# Nanobody mutations against the PBPRA2144 RCK C-terminal domain

The target is the RCK C-terminal domain of the putative transport protein PBPRA2144 from Photobacterium profundum.

Target sequence: KEAEEFEVQNGHKKQNLHTLNVAIRNPNLNGLQLKDVPALAEGDIVCSRLKRGEKLHVPRPDTRIETNDLLHLVGAKHALEKARLVIGE

Starting nanobody, numbered sequentially along the chain: QVQLVESGGGLVQPGGSLRLSCAASGFTVIDADLYWVRQAPGKGPEWLSHMAAGGDETKYTDSVKGRFTISRDNAKNTLYLQMNSLKPDDTAVYYCVAEPDWRSGELYWGQGTQVTVSS

Here is the predicted structure of the unmutated complex.
């Protein structure tokens, strides 16, 4: 993984910021505000979208999440991988 | 085709200020999620600030909160980062990053502008 990053010569193309869609499957997160989700706060991750059913939202830090919400996350690959393990599968 | 061009970097003393600009073309900045990201030598990228598509919602990482301000000028199709109270630890290449369509998940990067904070 780190070796692939060294192969990118233009220095900024596809550097280390990735996107990930994750569904909330951990029931212990139901009802929390986004700002209080540890994996998101600790990982320097931005949640840019929240999809609930067919409705799409631009969430705020105080937005409450529910089981089965789909989150669009932006951050470093390792941070996103950790968040995925905590939030869903 | 999406292009982002940063400017405004330079050498500044600790405690000083700089304003970075990011001129965008190929998309309309109000429609995109916009980010400032920095990368110091030998380190991974650190996102600093996010401005959400369609509105004025902003977020900041803790290390820059209160010192840096993201803003957008829709008429000039330009993103800004006002940086105050600069510290040597802020030394890095600063990039603007755009996500014009969250469904694709594609991120477009500018070329970067160097900010050096040194006494």

All structures and binding outcomes here are computational predictions, not measurements.

## Glu57→Asp

Versus the starting nanobody, which serves as the reference, the Glu57→Asp candidate is probably an equally good binder. In CDR2, Glu57 lies against target Arg60 and forms a salt bridge with it; the shorter Asp rests on target Val58 instead. Binder Tyr35 and Trp109 lose touch with target Val46 and His12, respectively. The bridge seems dispensable, and the reference stays.

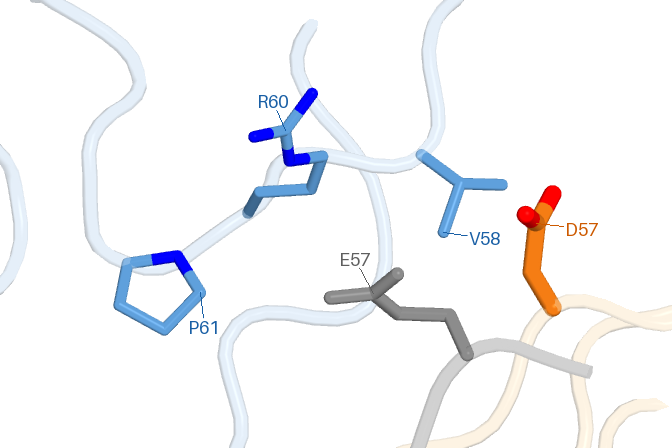
Glu57→Asp near target Val58, Arg60 and Pro61, with the old side chain gray, the new one orange and target residues blue. The close-ups each come from a single predicted structure, whose polar contacts are dashed; some don't hold up in repeat predictions, and the text doesn't count them.

## Asp33→Thr/Tyr35→Leu/Gly105→Ala

In the Asp33→Thr/Tyr35→Leu/Gly105→Ala candidate, predicted recognition of the target is far poorer. In the reference's CDR1, Asp33 pairs with target Arg49 and Tyr35 covers target Val46 and Val74, while Gly105 in CDR3 grazes target Thr19. The charge and the ring disappear together, and no reliable pose remains to apportion blame.

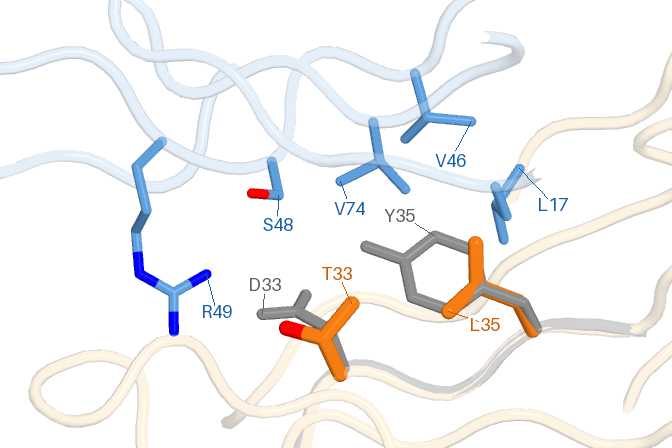
Tyr35→Leu and Asp33→Thr overlaid on the reference pose, with target Val46, Arg49 and Val74.

## Asp33→Leu

Once Asp33→Leu is made, the modelled interaction with the target is severely undermined. Leucine resembles aspartate in shape but cannot form its salt bridge to target Arg49. This mutation alone leaves the docking uncertain, suggesting that the charge pair anchors the interface.

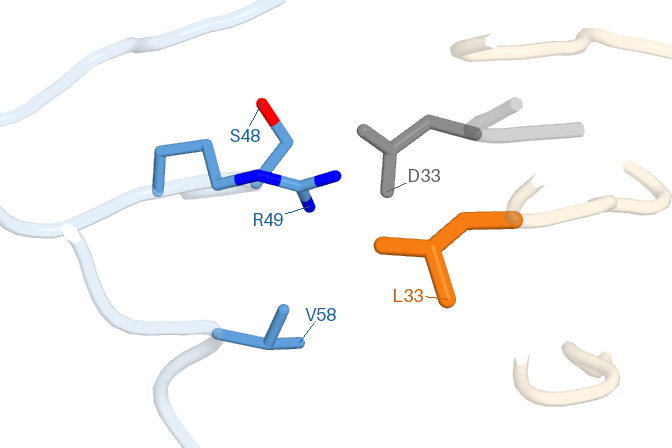
Asp33→Leu beside target Ser48, Arg49 and Val58.

## Tyr35→Asn/Trp102→Tyr/Leu107→Gln

The Tyr35→Asn/Trp102→Tyr/Leu107→Gln candidate is predicted to bind far less tightly than the reference. Tyr35 normally covers target valines, Trp102 meets target Arg49, Leu56 and His72, and Leu107 sits against target Leu17 and Thr19. Each replacement offers less nonpolar surface, which may explain why no convincing complex forms.

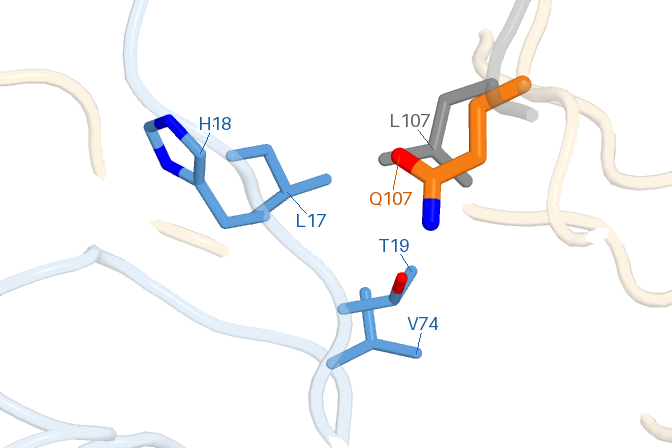
Leu107→Gln overlaid on the reference pose, with target Leu17, Thr19 and Val74.

## Asp33→Arg

With Asp33→Arg introduced, predicted affinity falls sharply. A positive side chain replaces the acid that paired with target Arg49, plausibly turning attraction into repulsion, and the nanobody has no dependable placement.

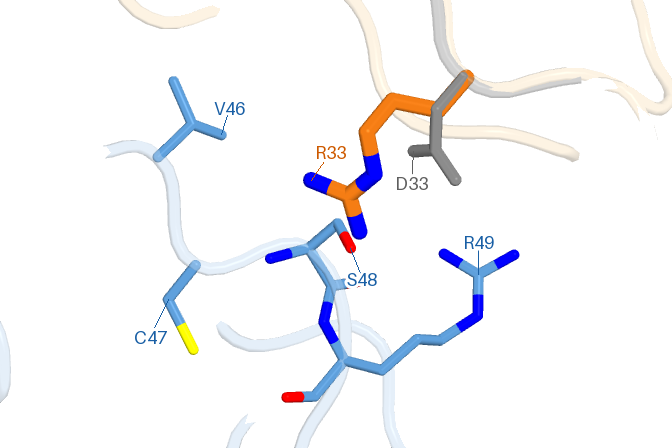
Asp33→Arg overlaid on the reference pose, with target Val46 through Arg49.

## Asp33→Asn/Glu99→His/Leu107→Thr

Versus the reference, the Asp33→Asn/Glu99→His/Leu107→Thr candidate is probably a much weaker binder. Asn neutralizes the partner of target Arg49, His replaces the CDR3 glutamate that hydrogen-bonds to target His72, and Thr offers less bulk to target Leu17. The pose is unresolved, and any of these could contribute.

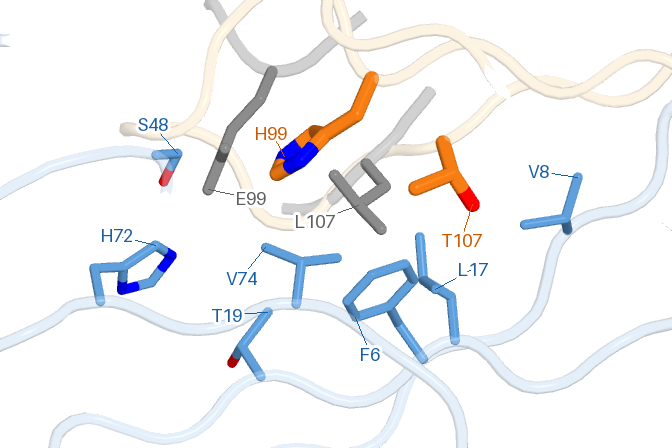
Leu107→Thr and Glu99→His near target Leu17, Thr19 and His72.

## Leu107→Thr

In the candidate with Leu107→Thr alone, computed recognition is poorer. The CDR3 leucine lies against target Leu17 and Thr19, a patch that shorter, more polar threonine probably fills less well, although its own contacts cannot be assigned reliably.

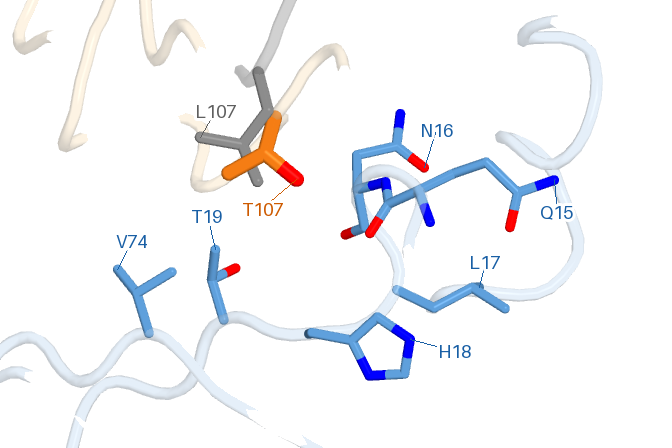
Leu107→Thr beside target Leu17, His18 and Thr19.

## Ala53→Tyr/Val97→Ala/Gly105→Glu

Once Ala53→Tyr/Val97→Ala/Gly105→Glu is made, the predicted interaction is undermined. Ala53 only brushes target Arg49 and Val58, Gly105 grazes target Thr19, and Val97 has no consistent target contact. Larger residues may crowd the interface, or trimming Val97 may loosen the base of CDR3; the uncertain pose leaves this open.

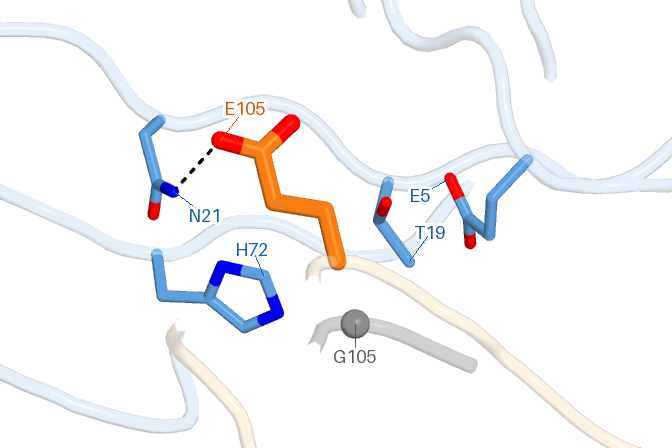
Gly105→Glu near target Glu5, Thr19, Asn21 and His72.

## Gly55→Val/Glu99→Asp/Glu106→Arg

The complex with the Gly55→Val/Glu99→Asp/Glu106→Arg candidate is expected to be less tight than the reference complex. Of the original residues, only Glu99 steadily engages the target. Aspartate keeps its charge but may fall short of target His72, a tentative reading given the accompanying mutations and unreliable docking.

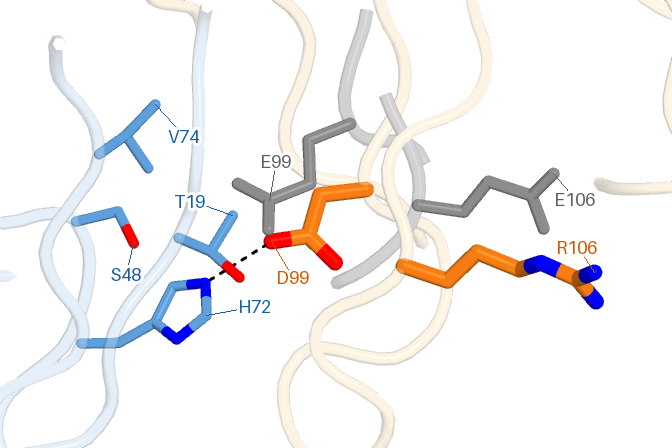
Glu99→Asp and Glu106→Arg with target Thr19, Ser48, His72 and Val74.

## Lys59→Asn/Glu99→Tyr/Trp102→Ile

With Lys59→Asn/Glu99→Tyr/Trp102→Ile introduced, computed affinity drops steeply. In the reference, Lys59 hydrogen-bonds to the backbone of target Cys47, while Glu99 and Trp102 both meet target His72. Replacing both histidine partners may be costly, but no trustworthy pose confirms it.

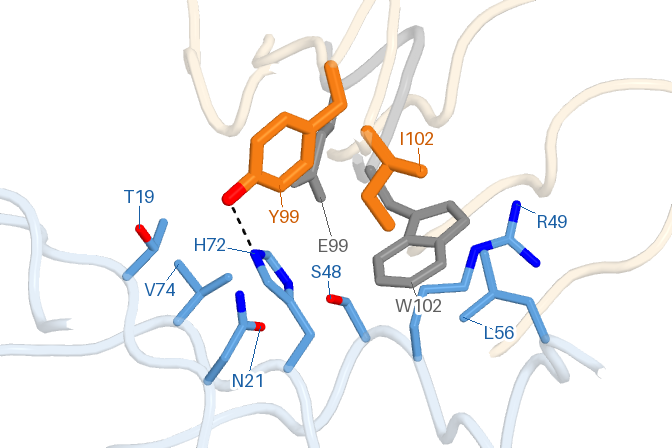
Glu99→Tyr and Trp102→Ile near target Arg49, Leu56 and His72.

## Asp33→Glu/Glu57→Asp/Trp102→Met

Versus the reference, the Asp33→Glu/Glu57→Asp/Trp102→Met candidate is probably the stronger binder. The longer Glu33 keeps the salt bridge and also lies against target Arg49. Flexible Met102 retains target Arg49 and His72 but lets go of Leu56, and Asp57 trades target Arg60 for Val58.

The nanobody shifts: its Tyr35 now touches and hydrogen-bonds to target Ser48, and its Val37 reaches target Leu17. Binder Tyr35 and His50 leave target Val46, and Lys59 loses its bond to target Cys47. Since Glu57→Asp alone is neutral, the gain likely involves position 33, 102 or both. This candidate becomes the reference.

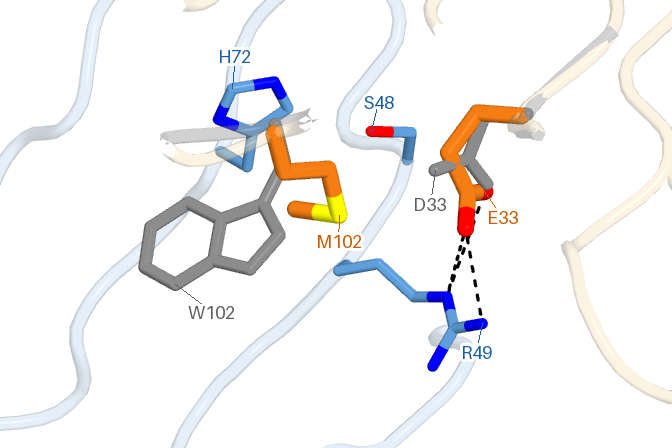
Trp102→Met and Asp33→Glu with target Ser48, Arg49 and His72, the old binder overlaid on the new pose.

## Glu33→Arg/Tyr35→Phe/Leu107→Gly

In the Glu33→Arg/Tyr35→Phe/Leu107→Gly candidate, predicted recognition is far poorer. The mutations reverse the charge facing target Arg49, remove the hydroxyl available to target Ser48, and delete the side chain resting on target Leu17, His18 and Thr19. Each could contribute to the loss of a defined pose.

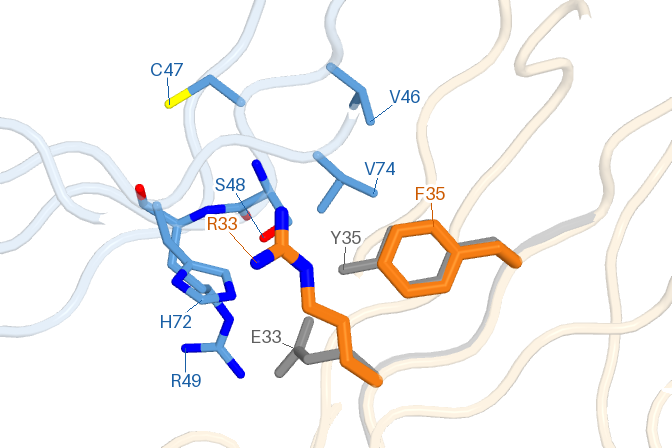
Tyr35→Phe and Glu33→Arg overlaid on the reference pose, with target Ser48, Arg49 and Val74.

## Glu33→Arg

Once Glu33→Arg is made alone, the modelled interaction is again severely undermined. The acid paired with target Arg49 is gone and no credible docking emerges, so the shifted interface appears to need that negative charge too.

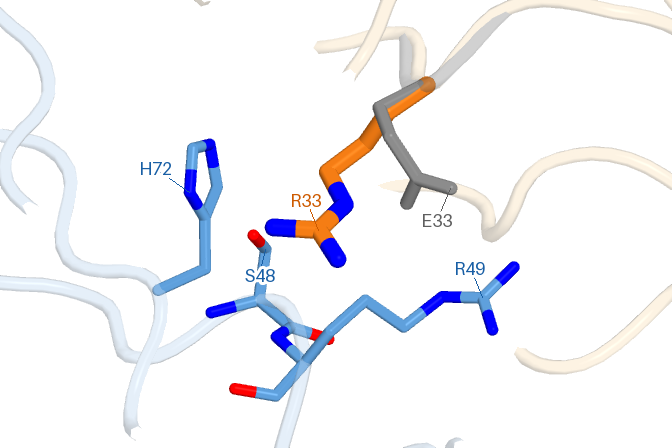
Glu33→Arg overlaid on the reference pose, with target Ser48, Arg49 and His72.

## Glu33→Asp/Ala53→Asp/Thr58→Ala

The Glu33→Asp/Ala53→Asp/Thr58→Ala candidate is predicted to bind far less tightly than the reference. There, the backbones of Ala53 and Thr58 hydrogen-bond to target Arg49 and Arg60, respectively. Asp33 pairs with target Arg49 in the starting design, so it may suit the shifted interface less well, or the other mutations may disturb CDR2. The pose is too uncertain to decide.

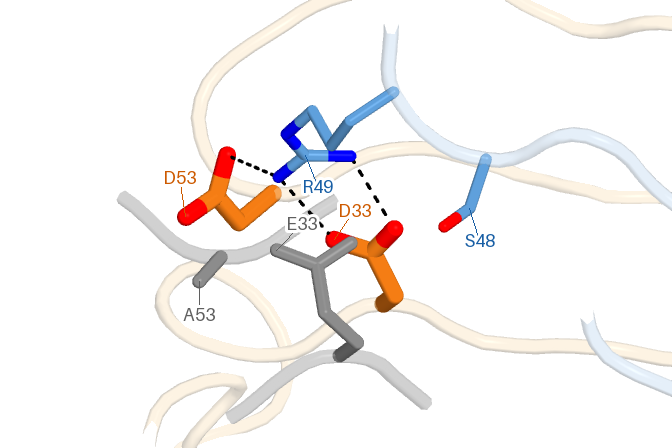
Glu33→Asp and Ala53→Asp beside target Ser48 and Arg49.

## Gly55→Thr

With Gly55→Thr introduced, predicted affinity holds about steady. Neither residue makes a lasting target contact from this CDR2 position, which fits the neutral result. The reference keeps glycine.

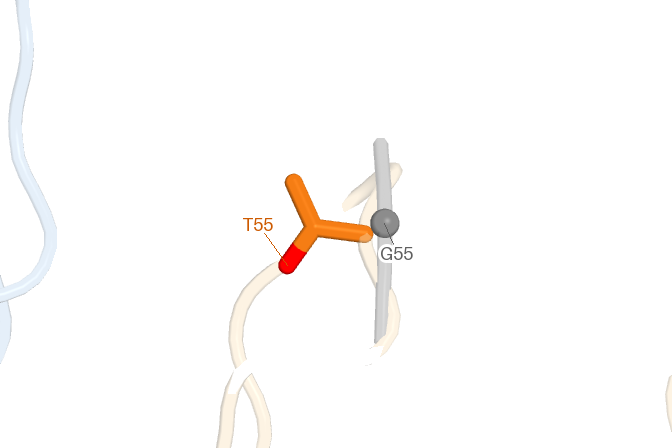
Gly55→Thr, with no target residue close enough to draw.

## Pro100→Leu

Versus the reference, the Pro100→Leu candidate is probably the stronger binder. Neither residue consistently touches the target, but the nearby Met102 backbone gains a hydrogen bond to target Asn21. Binder Lys59, Gly105 and Leu107 lose contacts with target Val46, Thr19 and His18, respectively. Removing proline's backbone constraint may let CDR3 settle better, though the contacts alone do not explain the gain. Leu100 joins the reference.

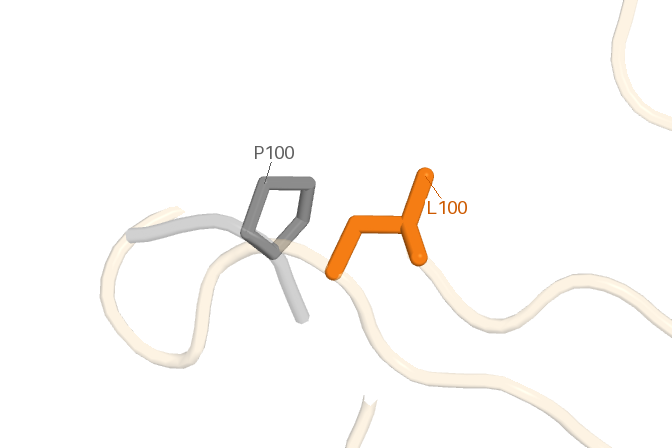
Pro100→Leu, with no target residue within drawing range.

## Ala52→Phe/Glu99→Ser/Gly105→Leu

In the Ala52→Phe/Glu99→Ser/Gly105→Leu candidate, computed recognition is much poorer. Ala52 sits against target Val58 and Gly105 skims target Thr19, so bulky replacements may not fit. Serine is also probably too short to reproduce Glu99's bond to target His72. No clear pose separates these effects.

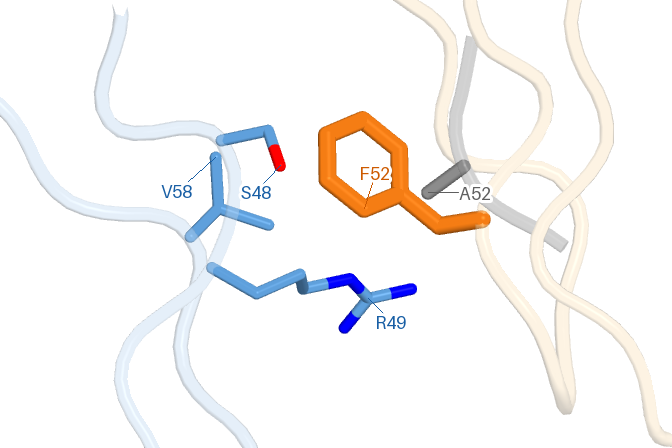
Ala52→Phe near target Ser48, Arg49 and Val58.

## Tyr35→Ile/Lys59→Gly/Glu99→Ile

Once Tyr35→Ile/Lys59→Gly/Glu99→Ile is made, the predicted interaction is greatly weakened. In the reference, Tyr35 hydrogen-bonds to target Ser48, Lys59 to that serine's backbone, and Glu99 to target His72. None of the replacements can form side-chain hydrogen bonds, a plausible reason the docking becomes unreliable.

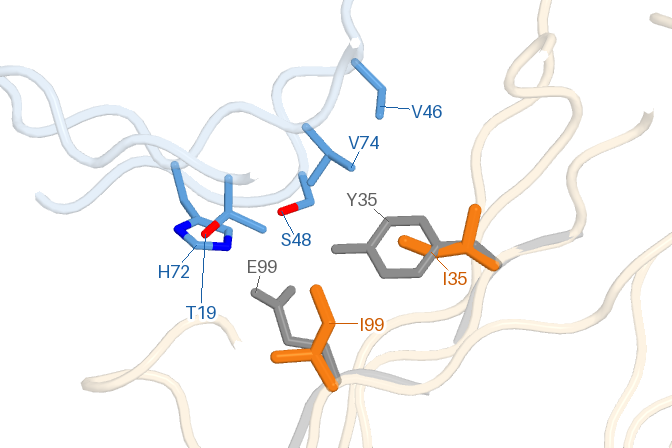
Tyr35→Ile and Glu99→Ile overlaid on the reference pose, with target Ser48, His72 and Val74.

## Gly55→Thr/Lys59→His/Arg103→Glu

The complex with the Gly55→Thr/Lys59→His/Arg103→Glu candidate is predicted to be tighter than the reference complex. Where Lys59 bonds to the backbone of target Ser48, His59 rests against target Val46 and Ser48 and bonds to the backbone of target Pro59. Thr55 merely brushes target Val58, and Glu103, like the arginine it replaces, grazes target Asn21. Binder Asp57 loses a salt bridge it makes to target Arg60 in the reference.

Histidine's compact polar ring is a plausible source of the gain, but no candidate isolates it. All three mutations are kept.

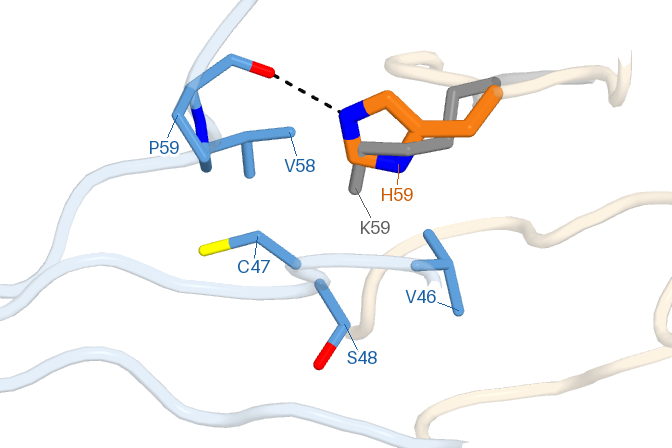
Lys59→His among target Val46, Ser48, Val58 and Pro59.

## Asp33→Glu/Gly55→Thr/Glu57→Asp/Lys59→His/Pro100→Leu/Trp102→Met/Arg103→Glu

These accumulated mutations give the best design overall, predicted to bind far better than the starting nanobody and with a confidently modelled interface.

Final sequence: QVQLVESGGGLVQPGGSLRLSCAASGFTVIDAELYWVRQAPGKGPEWLSHMAAGTDDTHYTDSVKGRFTISRDNAKNTLYLQMNSLKPDDTAVYYCVAELDMESGELYWGQGTQVTVSS

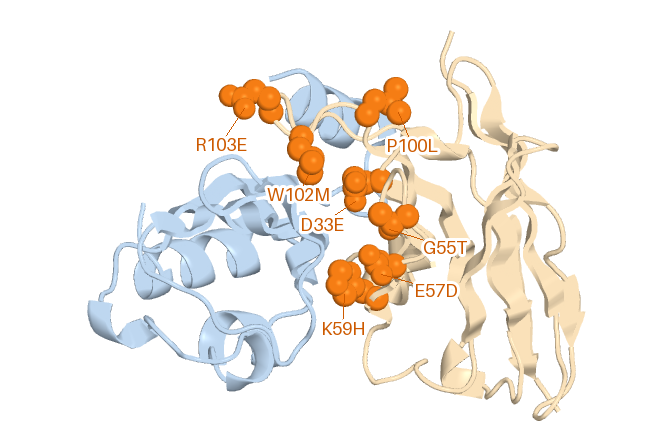
The whole final complex, with the target pale blue, the binder pale orange and side chains that differ from the start as orange spheres.

The predictions most clearly favor an acid at binder position 33, facing target Arg49, and also prefer leucine to threonine at 107, against target Leu17 and Thr19. They appear to favor Tyr35, whose ring and hydroxyl suit target Val74 and Ser48, and Glu99, which reaches target His72, although these two change only in combinations. Framework Pro45, Trp47 and Trp109 add broad packing around target Leu17 and Asp44 through Val46.

The best model also places flexible, nonpolar Met102 over target Arg49, Leu56 and His72, uses His59 for both packing and hydrogen bonding, and benefits from leucine in place of proline at 100. A salt bridge to target Arg60 seems optional. The predictions argue against removing or reversing the charge at 33 and against a small or polar residue at 107. More tentatively, they disfavor replacing Tyr35 or Glu99 and adding bulk at 52, 53 or 105.